Client: My target is a GGDEF domain-containing protein from Limosilactobacillus, possibly just one domain of it: LFLAICHSEKKNEQKIKLLEKESERDYLTGLLNYRALSQEINRLANNNEIHNIVIGALDIDHFKKINDTYGHFVGNEVLKYFSTVFREQIHSAFPKHGYVYRFGGEEFTIVVSKHSLEEVYQLLQSIEKLFNLKCQF

My starting minibinder is: ETVEEVIEKLKKAWKKLKKYGVKSLLIDVDSPKALVVKSNNGDSKPILFEVDSDDDDDDDSEELAELILEFLKIAQKLLKAVKEEK

Consultant: All the structures and binding effects we discuss are computed, not measured.

Client: What does V3T+K11R do to binding?

Consultant: It is predicted to strengthen binding. In the binder's first helix, V3 rests against target S38; threonine keeps that contact, reaches I41 and hydrogen-bonds to N42. R11 lies against target F103, as lysine did. The new hydroxyl may explain the gain, though the mutations came together. Both carry forward.

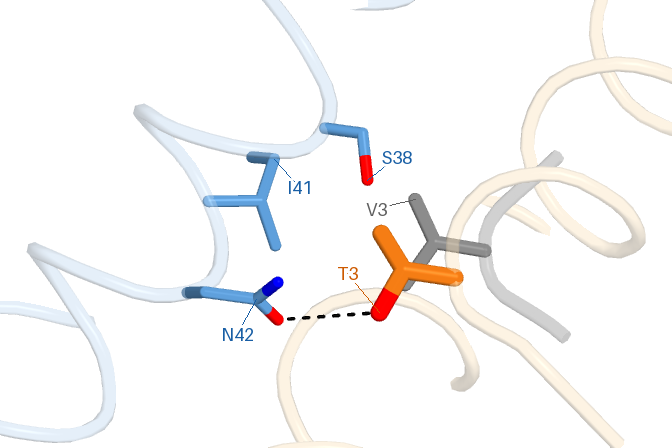
V3T beside target S38, I41 and N42, with the old side chain gray, the new one orange and target residues blue. Here and below, any dashes link polar atoms that lie close in one sampled model; the discussion ignores those that don't recur across predictions.

Client: Could K15L+I27V give the binder a tighter hold than the best design so far?

Consultant: Yes, a tighter predicted hold. In the first helix, K15 only grazes target E107, whereas leucine settles against it. In the first strand, V27 preserves isoleucine's packing and backbone hydrogen bond with target I55. Binder K23 also gains a salt bridge to target E128, so credit is hard to assign. We keep both mutations.

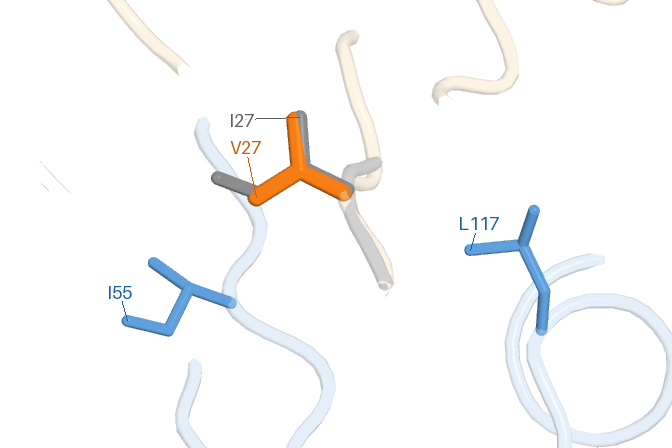
I27V with target I55 and L117.

Client: Before I put L35R+L79V on the order sheet, does it hurt binding?

Consultant: Yes, predicted binding suffers badly. R35, in the second strand, retains leucine's contacts with target L117 and Y121 and adds a salt bridge to E118. But shortening L79, in the second helix, gives up target I41 and I53, leaving only I50. Lost hydrophobic packing and a charge beside L117 could both contribute.

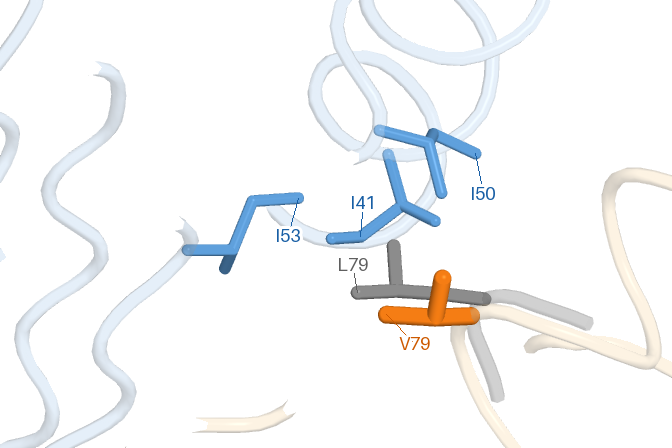
L79V with target I41, I50 and I53.

Client: How does T3Q+P46H+L79V alter the interaction?

Consultant: The predicted interaction is diminished. Q3 hydrogen-bonds to target S38 and N42 but leaves I41, while H46, in the third strand, adds a hydrogen bond to target Y121. V79 again loses I41 and I53. The extra polar contacts apparently cannot replace the hydrophobic ones.

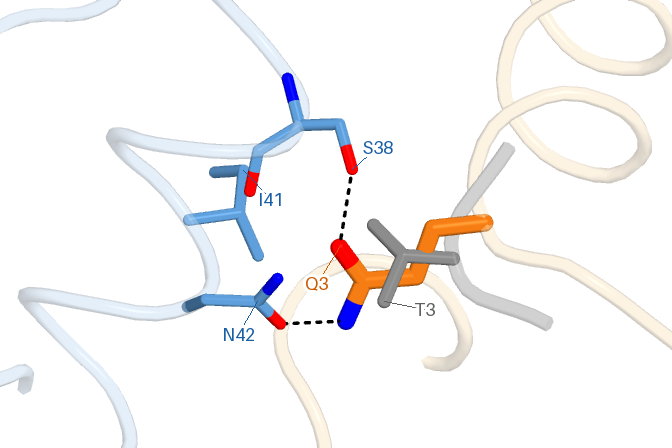
T3Q with target S38, I41 and N42.

Client: Any binding penalty from I7M+D30Q?

Consultant: Yes, a large predicted penalty. I7, in the first helix, nestles among target Y34, L37, S38 and F103; the more flexible methionine misses F103. In the loop after the first strand, Q30 loses aspartate's hydrogen bond to target H51. Either loss could matter.

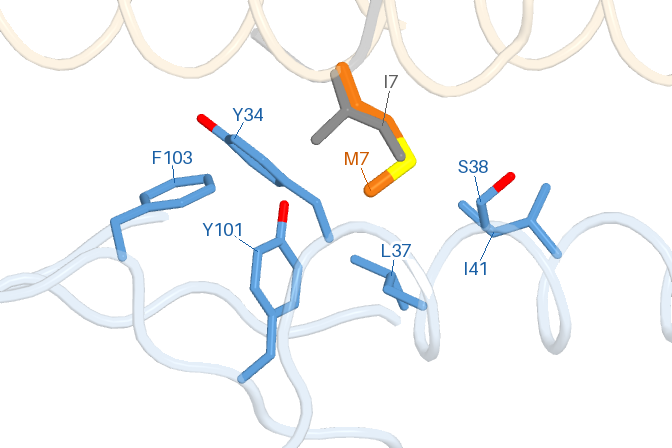
I7M with target Y34, L37, S38 and F103.

Client: Predict the outcome of T3Y+F71G on complex formation.

Consultant: It is predicted to be strongly disfavoured, with no reliable binding arrangement. Tyrosine may crowd threonine's site by target N42. Glycine removes the ring covering target I55 and A57 and may destabilise the second helix.

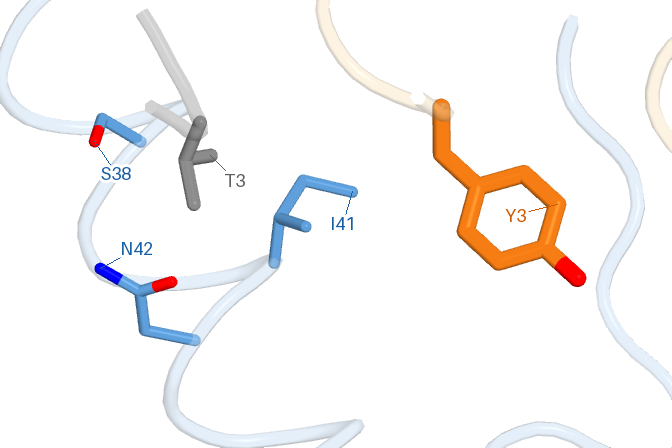
T3Y laid onto the earlier design's pose, with target S38, I41 and N42.

Client: What does W14F+L25I+K86Q do to binding?

Consultant: It strengthens predicted binding. In the first helix, F14 keeps tryptophan's contacts with target A57, L58 and E107 and adds D59, so the smaller ring may fit better. I25 preserves the backbone hydrogen bond to A57, and its branched side chain suits a strand. Terminal position 86 has no lasting target contact either way. No mutation is isolated, but together they give the best design so far.

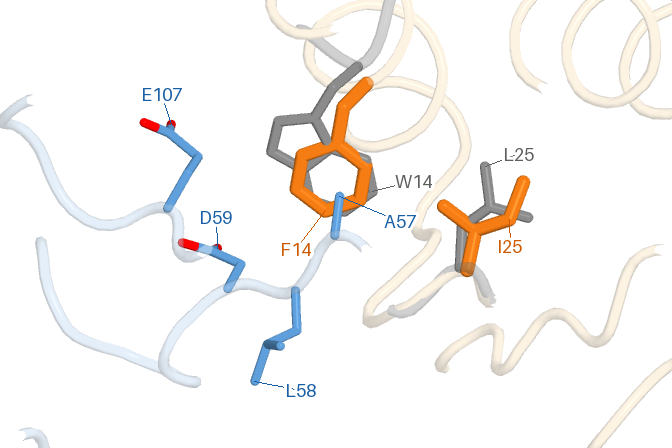
W14F and L25I with target A57, L58, D59 and E107.

Client: Could E5D+F71L tighten the hold?

Consultant: No, the predicted hold is much looser. Position 5 stays clear of the target, while L71 loses phenylalanine's contact with target A57. Binder V27 also slips off target I55, suggesting that the ring supports neighbouring packing, although aspartate could weaken the first helix too.

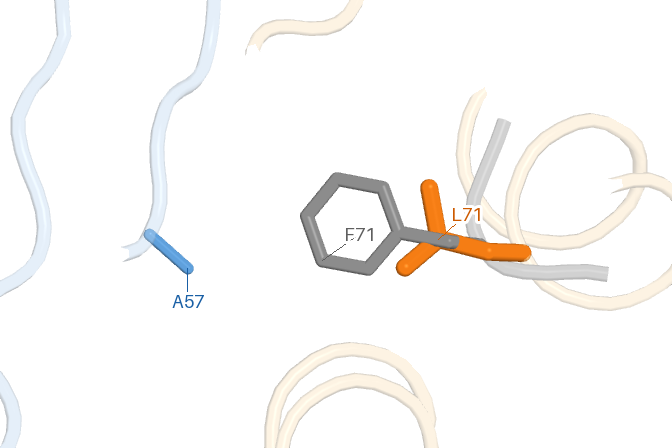
F71L with target A57.

Client: Would D28S+A75I hurt binding?

Consultant: Yes, binding is predicted to suffer. In the first strand, serine only brushes target I53 and L117, like aspartate. I75, in the second helix, still meets target I55, but binder V27 and L79 lose that contact while V29 gains it. The added bulk may displace its neighbours.

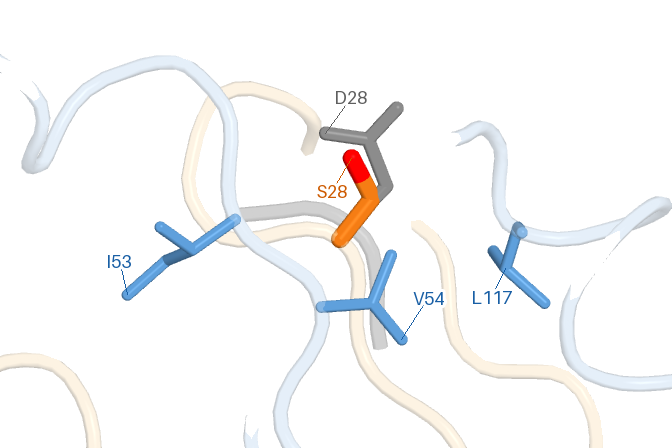
D28S with target I53, V54 and L117.

Client: State how V37K+P46H alters the interaction.

Consultant: It leaves the predicted interaction about the same. Both strand positions stay against target Y121. K37 adds a salt bridge to E128, and H46 hydrogen-bonds to Y121 and reaches Q125. Such bonds may only repay the cost of shedding water. Neither mutation is kept.

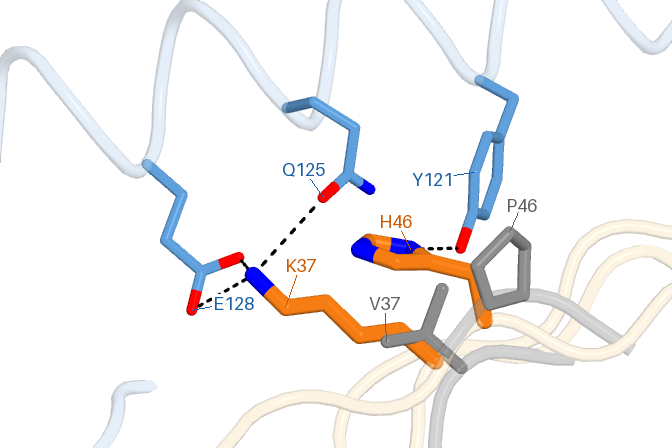
V37K and P46H with target Y121, Q125 and E128.

Client: Any penalty from D30E+K80R?

Consultant: None predicted, and no bonus either. E30 reproduces aspartate's hydrogen bonds to target H51 and the N52 backbone, so either acid seems to serve. R80 gives up only a glancing contact with target I50. The best design so far stands.

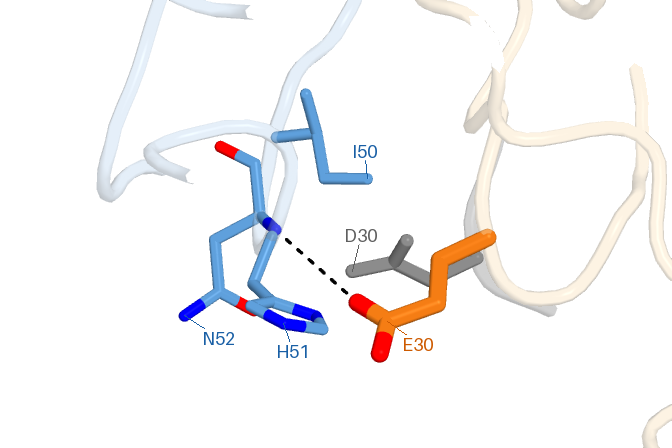
D30E with target I50, H51 and N52.

Client: What is the outlook for complex formation with L26Q+L78I?

Consultant: It is strongly disfavoured in the predictions, which settle on no clear complex. L26, in the first strand, sits among target L117, V120, Y121 and L124, an oily pocket that probably resists a polar amide. Isoleucine could also disturb the second helix's contact with target I41.

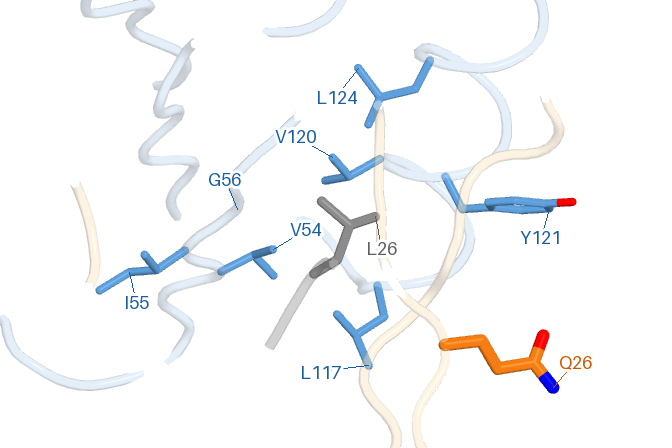
L26Q laid onto the earlier design's pose, with target L117, V120, Y121 and L124.

Client: What does K23M+L79N do to binding?

Consultant: It weakens predicted binding. M23, in the first strand, keeps the backbone hydrogen bond to target D59 but cannot form lysine's salt bridges with D61 and E128. Polar N79 loses target I53 and I55. Both plausibly cost something.

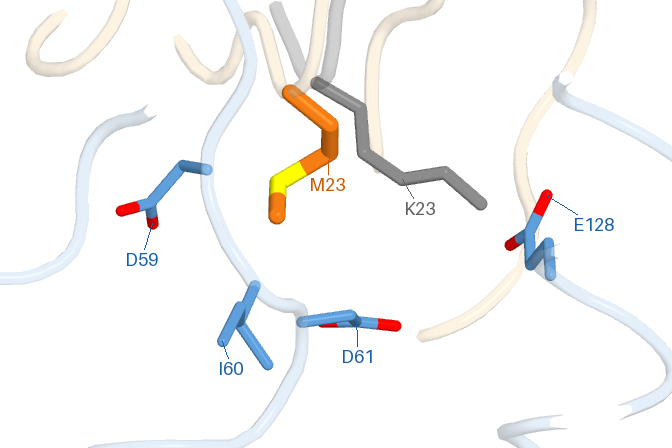
K23M with target D59, D61 and E128.

Client: Could I25K+L26Y+V29I give a tighter hold?

Consultant: No, a far looser modelled hold, in a different orientation. Positions 25 and 29 lose their backbone hydrogen bonds to target A57 and I53. K25 and Y26 engage target E118 instead, and Y26 lacks leucine's contacts with V120 and L124. The new bonds seem a poor substitute for strand pairing.

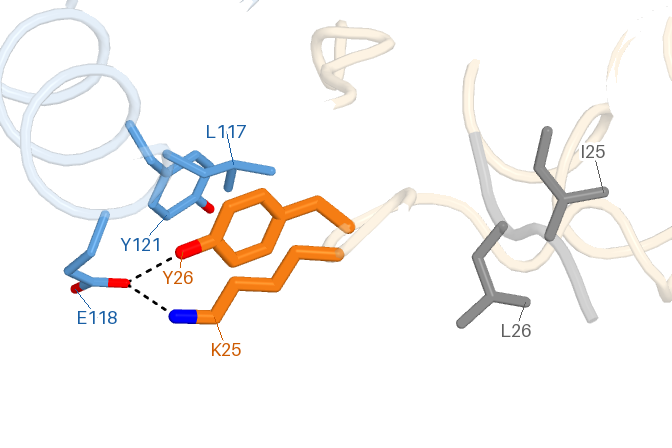
L26Y and I25K with target L117, E118 and Y121, the old binder laid onto the new pose.

Client: Before I order S24W+I25N+K33Y, does it hurt binding?

Consultant: Yes, severely in the predictions, and the binder's placement becomes uncertain. Tryptophan may crowd serine's spot against target L58, and asparagine may weaken the strand pairing with A57. Y33 also alters the second strand's contact with target L117. Their effects cannot be separated.

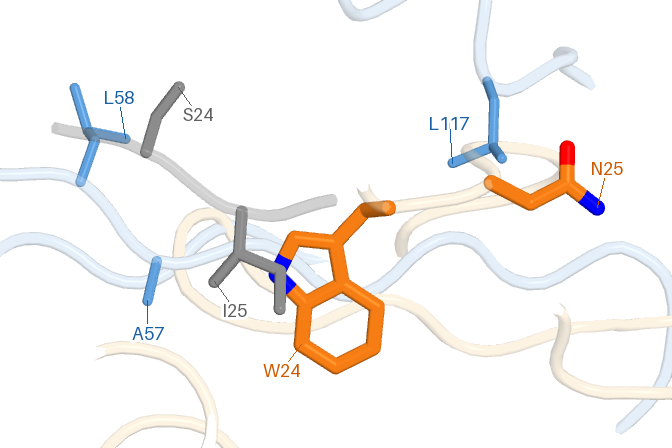
I25N and S24W laid onto the earlier design's pose, with target A57, L58 and L117.

Client: How does F71Q+L79A change the interaction?

Consultant: The computed interaction is diminished. Q71 scarcely reaches target A57, and A79 keeps I50 but loses I53 and I55. Both remove hydrophobic bulk from the second helix, echoing the other mutants at these positions.

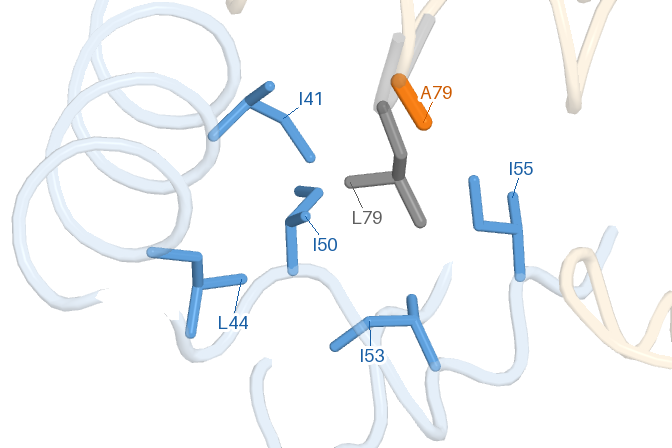
L79A with target I50, I53 and I55.

Client: Any binding penalty from I25F+L35S?

Consultant: Yes, a heavy predicted one, with no dependable docking position. Phenylalanine may distort the strand beside target A57, while serine removes the hydrophobic side chain covering target L117 and Y121.

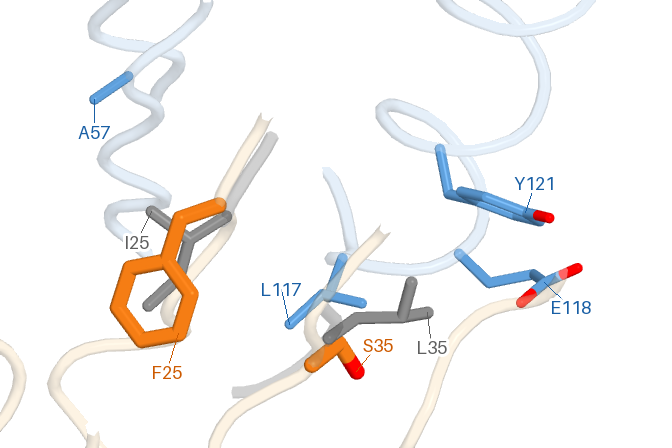
I25F and L35S with target A57, L117 and Y121.

Client: Predict how L15I+L78P affects complex formation.

Consultant: It is predicted to be disfavoured. I15 nearly loses leucine's contact with target E107. P78 still meets target I41, but proline may bend the second helix, which would fit neighbouring L79 losing target I53.

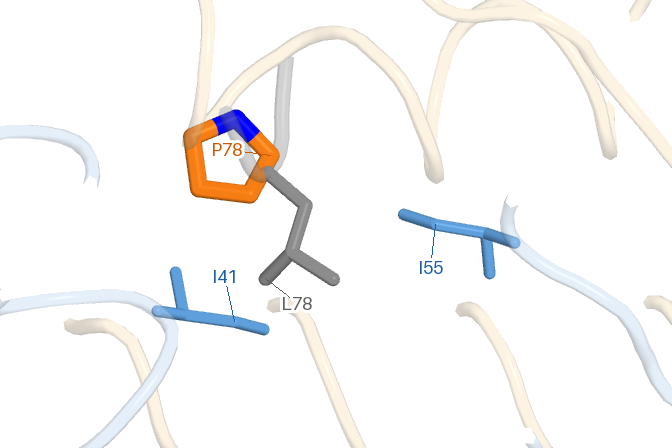
L78P with target I41 and I55.

Client: What does I7Y+R11A+D30L do to binding?

Consultant: It sharply weakens predicted binding, leaving no trustworthy structure of the complex. Tyrosine may overfill isoleucine's site between target Y34 and F103, and leucine's side chain cannot hydrogen-bond to target H51. R11 only skims F103, so its contacts explain little.

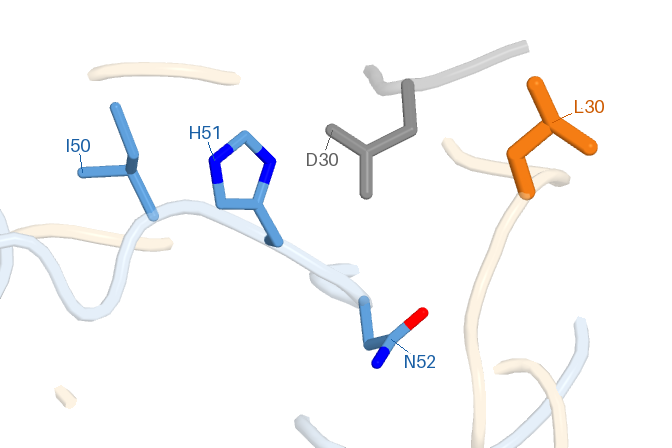
D30L laid onto the earlier design's pose, with target I50, H51 and N52.

Client: Which design comes out best overall?

Consultant: The one carrying V3T+K11R+W14F+K15L+L25I+I27V+K86Q. It is predicted to bind far better than the start, with a confidently modelled interface: ETTEEVIEKLRKAFLKLKKYGVKSILVDVDSPKALVVKSNNGDSKPILFEVDSDDDDDDDSEELAELILEFLKIAQKLLKAVKEEQ

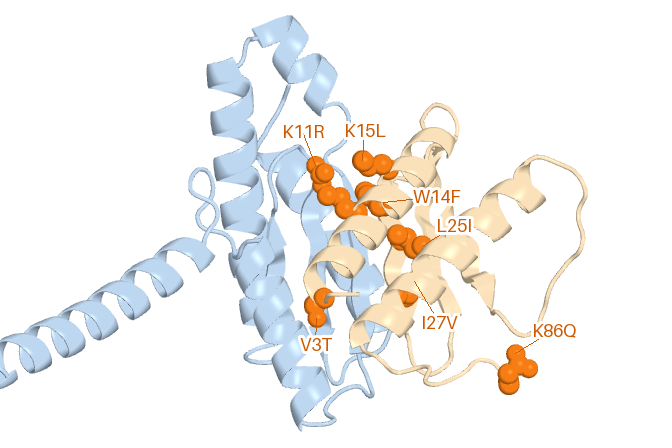
The final complex, with the target pale blue, the binder pale orange and side chains that differ from the start as orange spheres.

Client: So what does this target want from a binder?

Consultant: The predictions favour a strand whose backbone pairs with target D59, A57, I55 and I53 through binder positions 23, 25, 27 and 29, with aliphatic side chains at the last three. Binder L26 and L35 supply hydrophobic cover around target L117 and Y121. At the strand's ends, they favour lysine at 23, facing target D61 and E128, and an acid at 30, facing H51.

In the first helix, they favour threonine at 3 for target N42, isoleucine at 7 by Y34 and F103, phenylalanine at 14 over L58, and leucine at 15 against E107. In the second, they favour an aromatic ring at 71, a small residue at 75 and leucines at 78 and 79, covering target A57, I55, I41, I50 and I53.

Every mutant combines changes, so these preferences are inferences. The predictions argue against shrinking the hydrophobic anchors or making them polar, crowding positions 3, 7 and 24 to 26 with large rings, and trading close packing for extra hydrogen bonds or salt bridges.